# Fitting a nanobody to a Rieske domain

How do you grip a surface where charged glutamates sit among histidines, cysteines and small polar side chains, many of them on loops? Polar groups give up water when they are covered, so a binder has to offer something in return. That is the problem posed by our target, a Rieske domain-containing protein from the Microgenomates group.

Target sequence: MSEFQKAAKLADIHEGEITLARLNGEELALFNLGGEVFATTNICTHEQCELDQNNIIEGDVVECTCHGSRFAIKTGALVGPPAAEPLKIYPTKVEGEDVYVEI

Starting nanobody: EVQLVESGGGTVQPGGSLRLSCEVSGTIFIIFSMGWDRQAPGKQRELVATIFRDDFIYYADSVKGRFAISRDKDKNTVYLEMNNLKPEDTAVYYCDVIIRLVGQRLLRRSWGQGTQVTVSS

Predicted complex (target, then binder):
Amino acid sequence: MSEFQKAAKLADIHEGEITLARLNGEELALFNLGGEVFATTNICTHEQCELDQNNIIEGDVVECTCHGSRFAIKTGALVGPPAAEPLKIYPTKVEGEDVYVEI
Amino acid sequence: EVQLVESGGGTVQPGGSLRLSCEVSGTIFIIFSMGWDRQAPGKQRELVATIFRDDFIYYADSVKGRFAISRDKDKNTVYLEMNNLKPEDTAVYYCDVIIRLVGQRLLRRSWGQGTQVTVSS
């Protein structure tokens, strides 16, 4: 059963970097794009690198720096190889100062 | 600060060879990747080849089998051996690195100033 759970304070999710959240035993990558928050798995689909430690963010694209796979942050869609699968994404909402993720 | 110094460009005939090098210096803590991009007149910059910390190598399809990337970890230098060069390989080639600097948490991508490669008949 999925439900919205508090993941972070909005003020702690900085543009240009990934904020790690751990919910239900999963590692999630949180992104702040212009005040809007997006959530993906923290695990790159190529060789399971942790994105929070291995990333370059360029606009709405994140690059996994382990082997250069690129993904659209808003949708998880594959943008560039060597990964062949998209990132799993999770619905988010912001209520007051808090960010929630449905997981 | 990071400095990237490229060398080895020039003019060659079709079928010829060149070897590019790029030495990276500065207050570097970790180099995550080293590689080469290129930009031909009127075109977007494109990735050519990259070598990563674990020695995984990526090549653009257009250069596979003709170009070879390598590095000297002791000198923080990356090389691109370009063989069987074609007119369509004519471009400015840029050294492209992803690094973490001493005292910084975030990674950055840095490019060199570029070196011209011209393949003309």

Every structure and binding outcome here is computed, not measured. Residues are numbered sequentially along each chain, not by an antibody scheme. Each mutant is built on and compared with the reference, meaning the best design so far, initially the starting nanobody. CDR1, CDR2 and CDR3 are the nanobody's binding loops.

## The CDR3 and CDR2 contacts

Q: In the binder's CDR3, I98 rests against target I56 and T65, and R105 forms a salt bridge with target E17. True or false: I98L with R105F weakens predicted binding?

A: True, and by a lot. The mutant has no reliable modelled position on the target. Losing the charge pair is a plausible cause, but leucine's different branching may also matter.

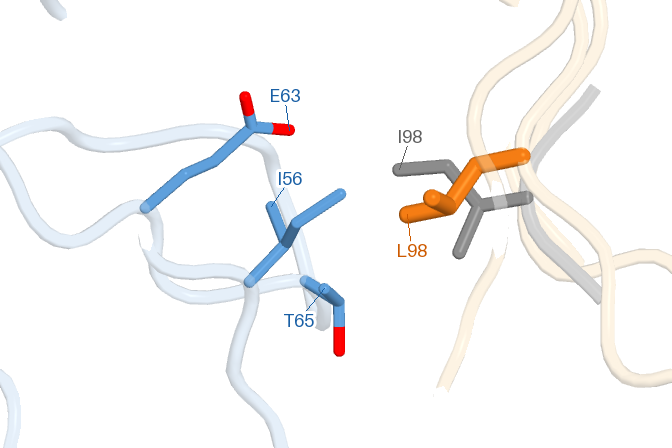
I98L near target I56, E63 and T65, with the old side chain gray, the new one orange and target residues blue. These views use one predicted model apiece and draw its polar contacts as dashes; the discussion ignores those that don't recur across predictions.

Q: Binder D54, in CDR2, lies against target H67 and hydrogen-bonds to it, but also sits near the like charge of target E47. What should we expect from D54N?

A: Binding is predicted to be impaired, and no convincing complex emerges. Asparagine keeps roughly the same shape and removes the repulsion, so aspartate's charge may be worth more beside the histidine than it costs beside the glutamate.

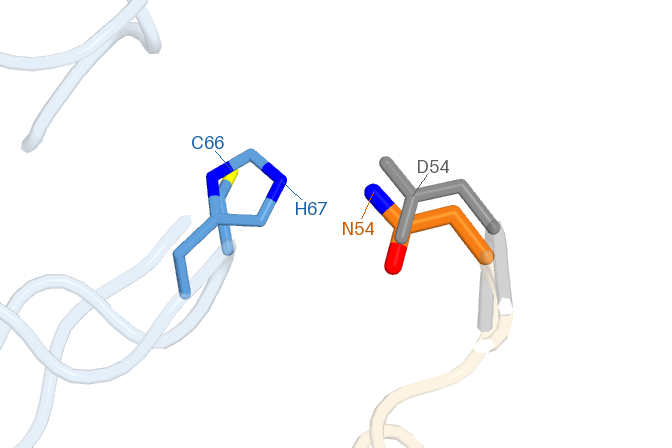
D54N beside target C66 and H67.

Q: Good or bad for predicted binding: R105S alone, replacing the arginine paired with target E17?

A: Very bad. The binder cannot be placed with any certainty. Serine is short and neutral, which suggests that arginine's reach and charge matter here.

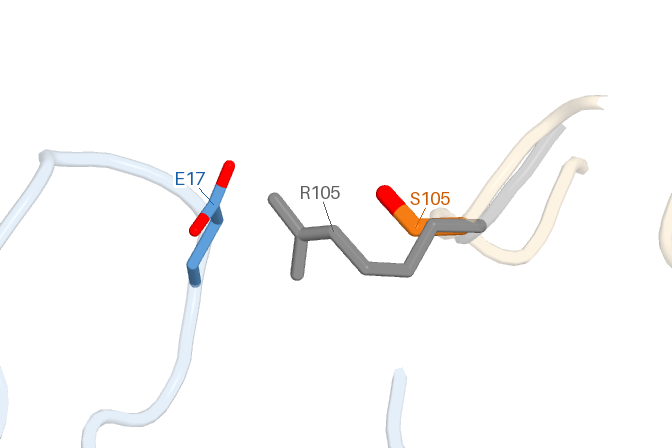
R105S with target E17.

Q: Binder F56, in CDR2, leans on target H46, H67 and P82. How would F56P change the interaction?

A: It is predicted to weaken it greatly, leaving no dependable binding arrangement. Proline removes the aromatic surface and restricts the backbone, and either could be responsible.

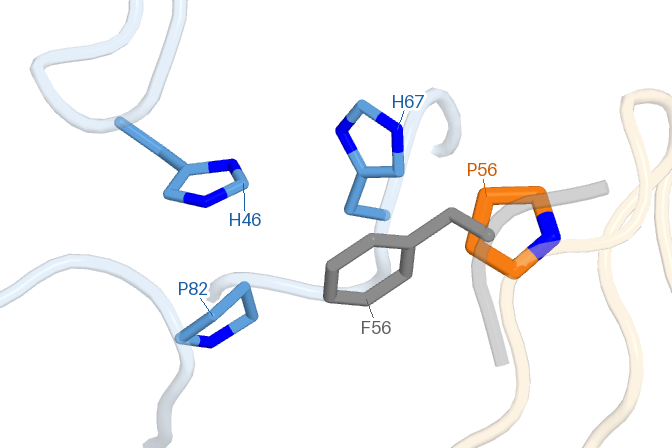
F56P beside target H46, H67 and P82.

Q: Binder F52 covers target C66, H67 and G68, while binder L106 just grazes target E17. Does F52L with L106N bring stronger binding?

A: No, predicted binding weakens sharply, and the starting design remains the reference. There is no trustworthy complex to inspect. Leucine may cover the target loop less well than a flat ring, though L106N could share the blame.

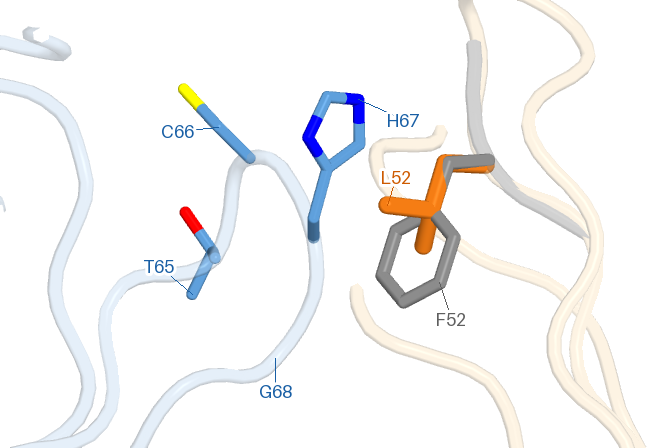
F52L, with the mutant laid onto the earlier design's pose, near target T65, C66, H67 and G68.

Q: Binder F52 and F56 both meet target H67 and its surroundings. True or false: F52Y with F56Y makes a weaker binder?

A: False, it is predicted to bind more strongly, and this mutant becomes the reference. Binder Y52 keeps the old contacts, reaches target T65 and hydrogen-bonds to the backbone of target H67. Binder Y56 stays on target H67 and P82 but leaves H46. Keeping the rings while adding hydroxyls probably suits these polar loops, although neither change can be credited separately.

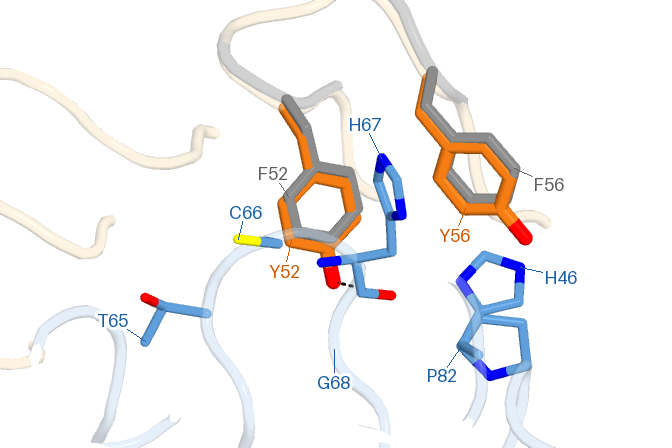
F52Y and F56Y among target H46, T65, C66, H67, G68 and P82.

## CDR1 and CDR3, around target T65 and beyond

Q: Binder F32, in CDR1, only brushes target N54 and T65, while binder L107, in CDR3, presses on that same threonine. What is the expected outcome of F32H with L107A?

A: Binding is predicted to be comparable to the reference, so the pair is not kept. Binder H32 sits against target T65 and hydrogen-bonds to it, while binder A107 merely skims target N55 and I56. A gain at one position might be offset at the other.

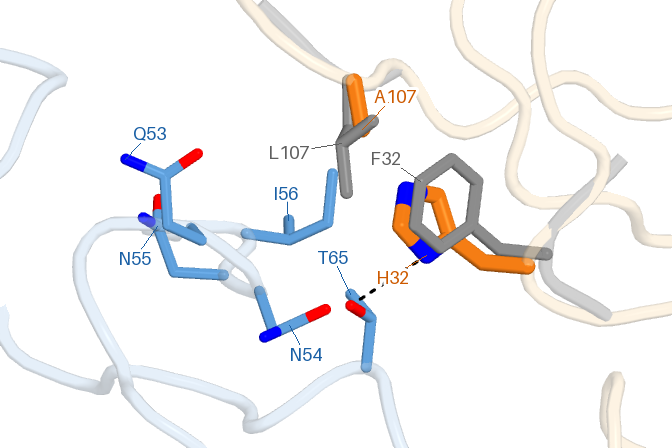
F32H and L107A near target Q53, N54, N55, I56 and T65.

Q: Good or bad for binding: L107A alone, trimming the leucine that meets target T65?

A: Neither, in the prediction, and the reference keeps its leucine. The alanine settles against target I56 instead, which may make up for the lost contact.

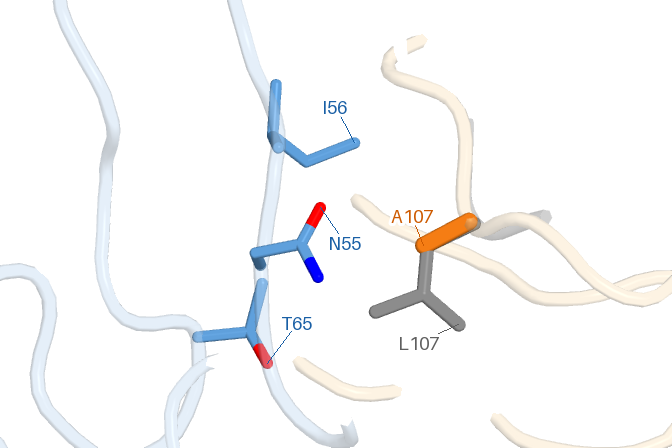
L107A near target N55, I56 and T65.

Q: Binder L101, in CDR3, has no consistent contact with the target. How would L101P change the interaction?

A: It is expected to make little difference, and is not carried forward. Proline makes no lasting contact either. The loop apparently tolerates a stiffer backbone at this position.

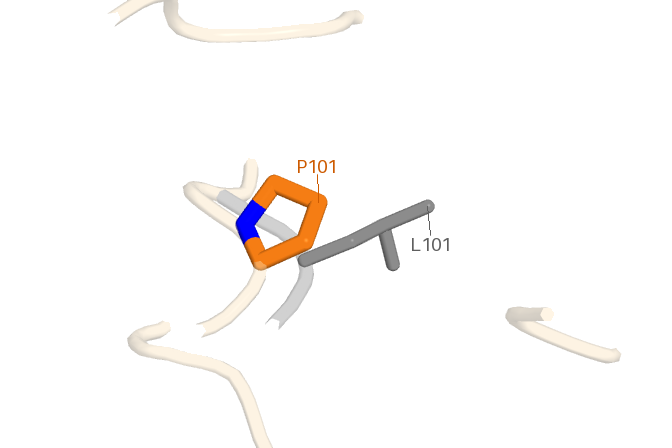
L101P, with no target residue close enough to be drawn.

Q: Binder F32 lightly touches target N54 and T65, and binder R105 pairs with target E17. Does F32L with R105F bind more strongly than the reference?

A: No, modelled binding weakens. Binder L32 only grazes target T65, and binder F105 finds no regular partner. The missing salt bridge is the likelier cause, given R105S, but F32L is not tested alone.

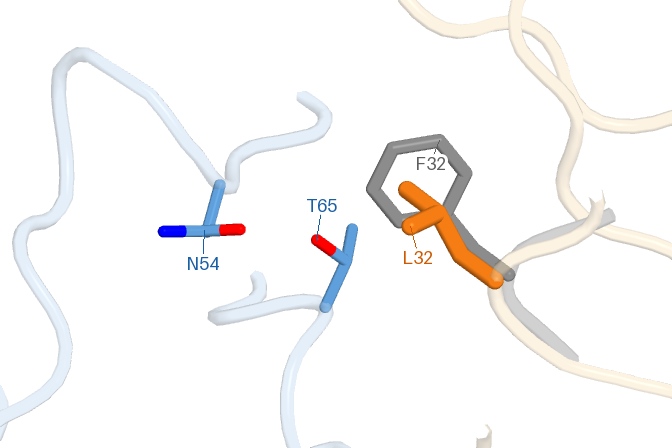
F32L near target N54 and T65.

Q: True or false: F32H alone, replacing the ring that brushes target N54 and T65, weakens binding?

A: False, predicted binding strengthens, and F32H joins both tyrosines in the reference. Binder H32 again lies against target T65 and hydrogen-bonds to it. A ring with polar nitrogens probably suits a threonine better than phenylalanine does. The benefit is not seen alongside L107A, although that change is neutral alone, and the contacts do not fully explain why.

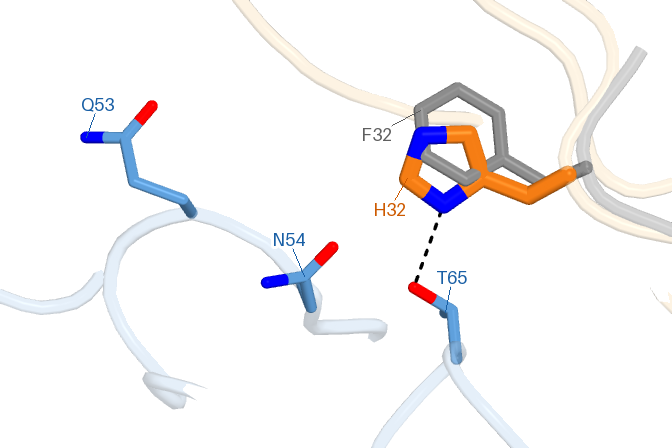
F32H near target Q53, N54 and T65.

## CDR2 and the loop around target H67

Q: Binder D54 still hydrogen-bonds to target H67 and rests on it, close to target E47. What should we expect from D54N in this newer reference?

A: Binding is predicted to be severely impaired. The new asparagine loses the hydrogen bond and scarcely reaches target H67. The change has now hurt in two backgrounds, supporting the idea that the carboxylate holds this contact together.

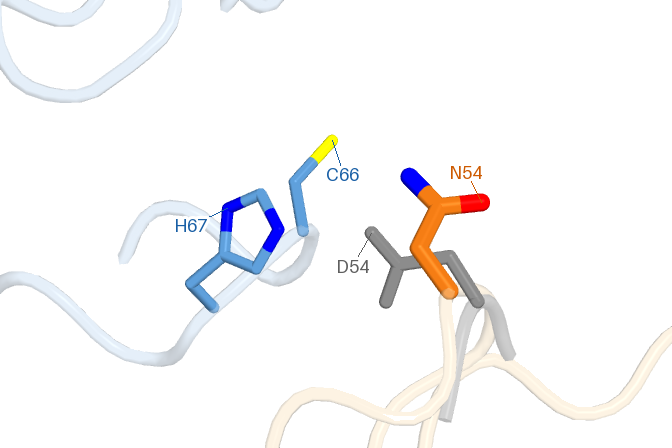
D54N with target C66 and H67.

Q: Binder Y52 lies across target C66, H67 and G68, and binder L106 makes glancing contact with target G16 and E17. Good or bad for binding: Y52F with L106F?

A: Very bad, by prediction, with no credible placement on the target. The tyrosine hydroxyl may matter, although its backbone hydrogen bond is not evident in the current reference. A bulkier residue at binder position 106 could also disturb the neighbouring R105.

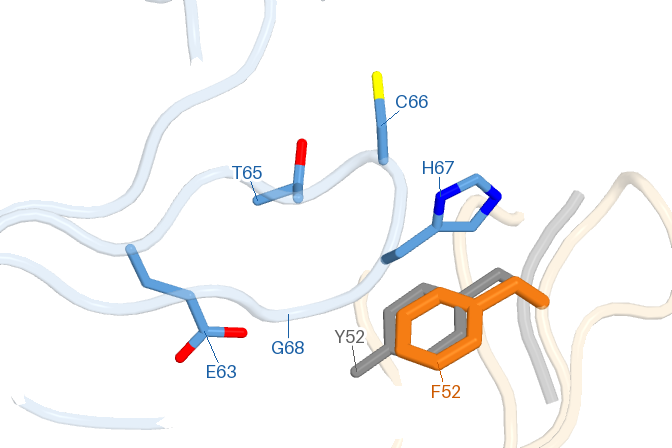
Y52F near target E63, T65, C66, H67 and G68.

Q: How would D54Y, replacing the aspartate bonded to target H67 with an aromatic residue, change the interaction?

A: It would weaken it greatly, according to the prediction. Binder Y54 lies against target C66 and H67 without the hydrogen bond, while binder R53 gains a hydrogen bond to target N54. These additions apparently cannot replace what the aspartate provides.

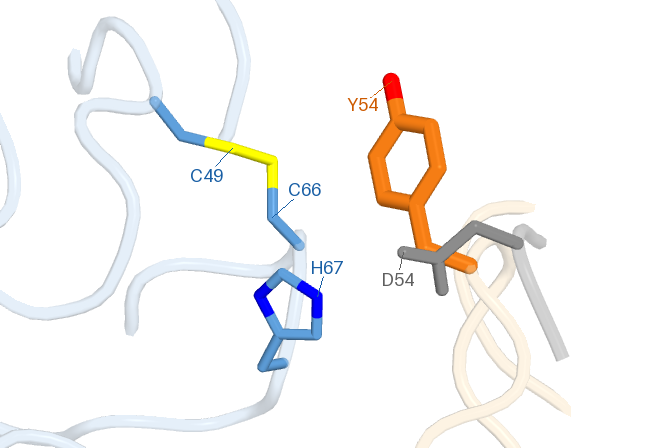
D54Y beside target C49, C66 and H67.

## CDR3 and the target's glutamates

Q: Binder R105 pairs with target E17, and binder L107 now nestles against target N54 and T65. Does R105S with L107W bring stronger binding?

A: No, predicted binding is far weaker, and no reliable complex appears. R105S alone is very damaging in the starting design, so it may be explanation enough. Whether tryptophan fits remains open.

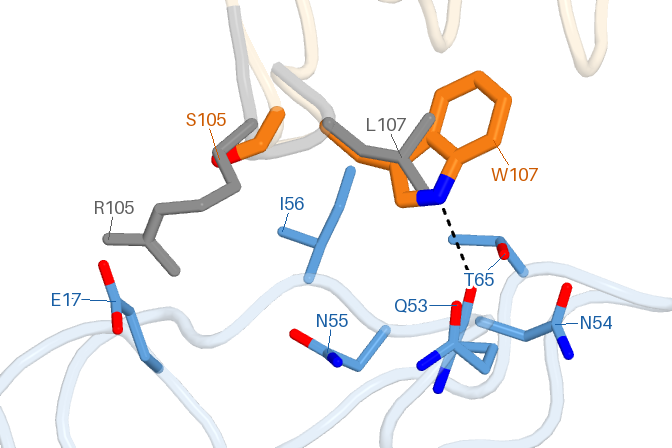
L107W and R105S with target E17, Q53, N54, N55, I56 and T65.

Q: Binder R109 forms salt bridges with E58 and E63 on the target's strands, while binder L107 meets target N54 and T65. True or false: L107E with R109G makes a weaker binder?

A: True, it is predicted to be much weaker, and its position on the target becomes uncertain. The pair removes a positive charge, adds a negative one near an acidic surface and may loosen the backbone. Any of these could contribute.

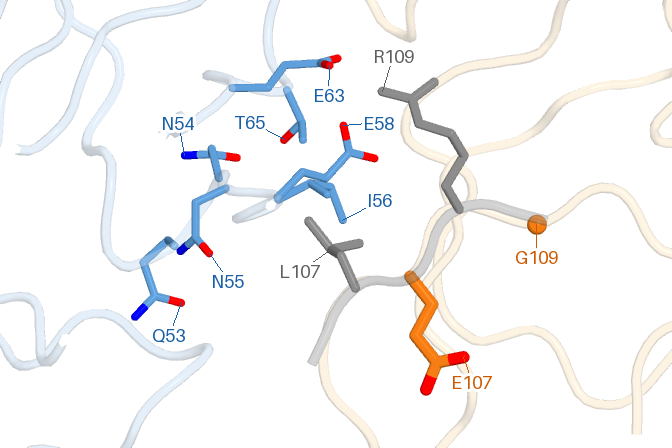
L107E and R109G near target N54, I56, E58, E63 and T65.

## The whole interface

The best design carries F32H, F52Y and F56Y. It is predicted to bind far better than the starting nanobody, with moderate confidence in the modelled interface.

Final sequence: EVQLVESGGGTVQPGGSLRLSCEVSGTIFIIHSMGWDRQAPGKQRELVATIYRDDYIYYADSVKGRFAISRDKDKNTVYLEMNNLKPEDTAVYYCDVIIRLVGQRLLRRSWGQGTQVTVSS

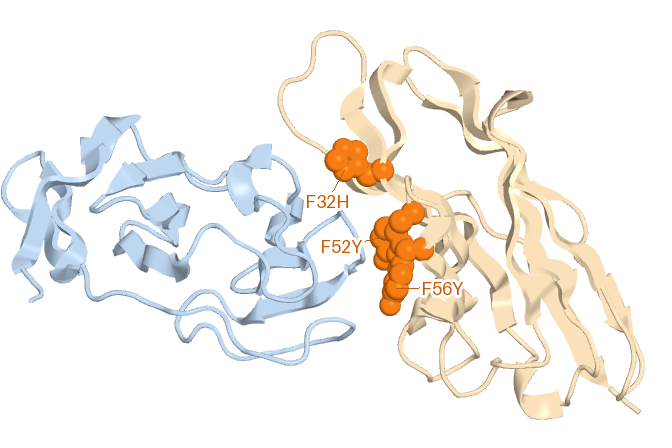
The final complex, with the target pale blue, the binder pale orange and the side chains that differ from the start as orange spheres.

What does this target want from a binder? Around target H67, the predictions favor aromatic rings at binder positions 52 and 56, best as a pair of tyrosines among the combinations tried. They also favor aspartate at binder position 54, despite the nearby target E47.

At target T65, they favor a hydrogen-bonding histidine at binder position 32. Binder I98 and L107 supply nonpolar contact there, though the former is never changed alone and the latter tolerates alanine, at least before H32 is present. For the acidic patches, they favor long, positive side chains: binder R105 for target E17 and, on less direct evidence, binder R109 for target E58 and E63.

The predictions argue against removing those arginines, replacing binder D54 just to relieve an apparent charge clash, or putting proline at binder position 56. What they reward is keeping the rings and charge pairs while giving the rings polar groups that suit the target's loops.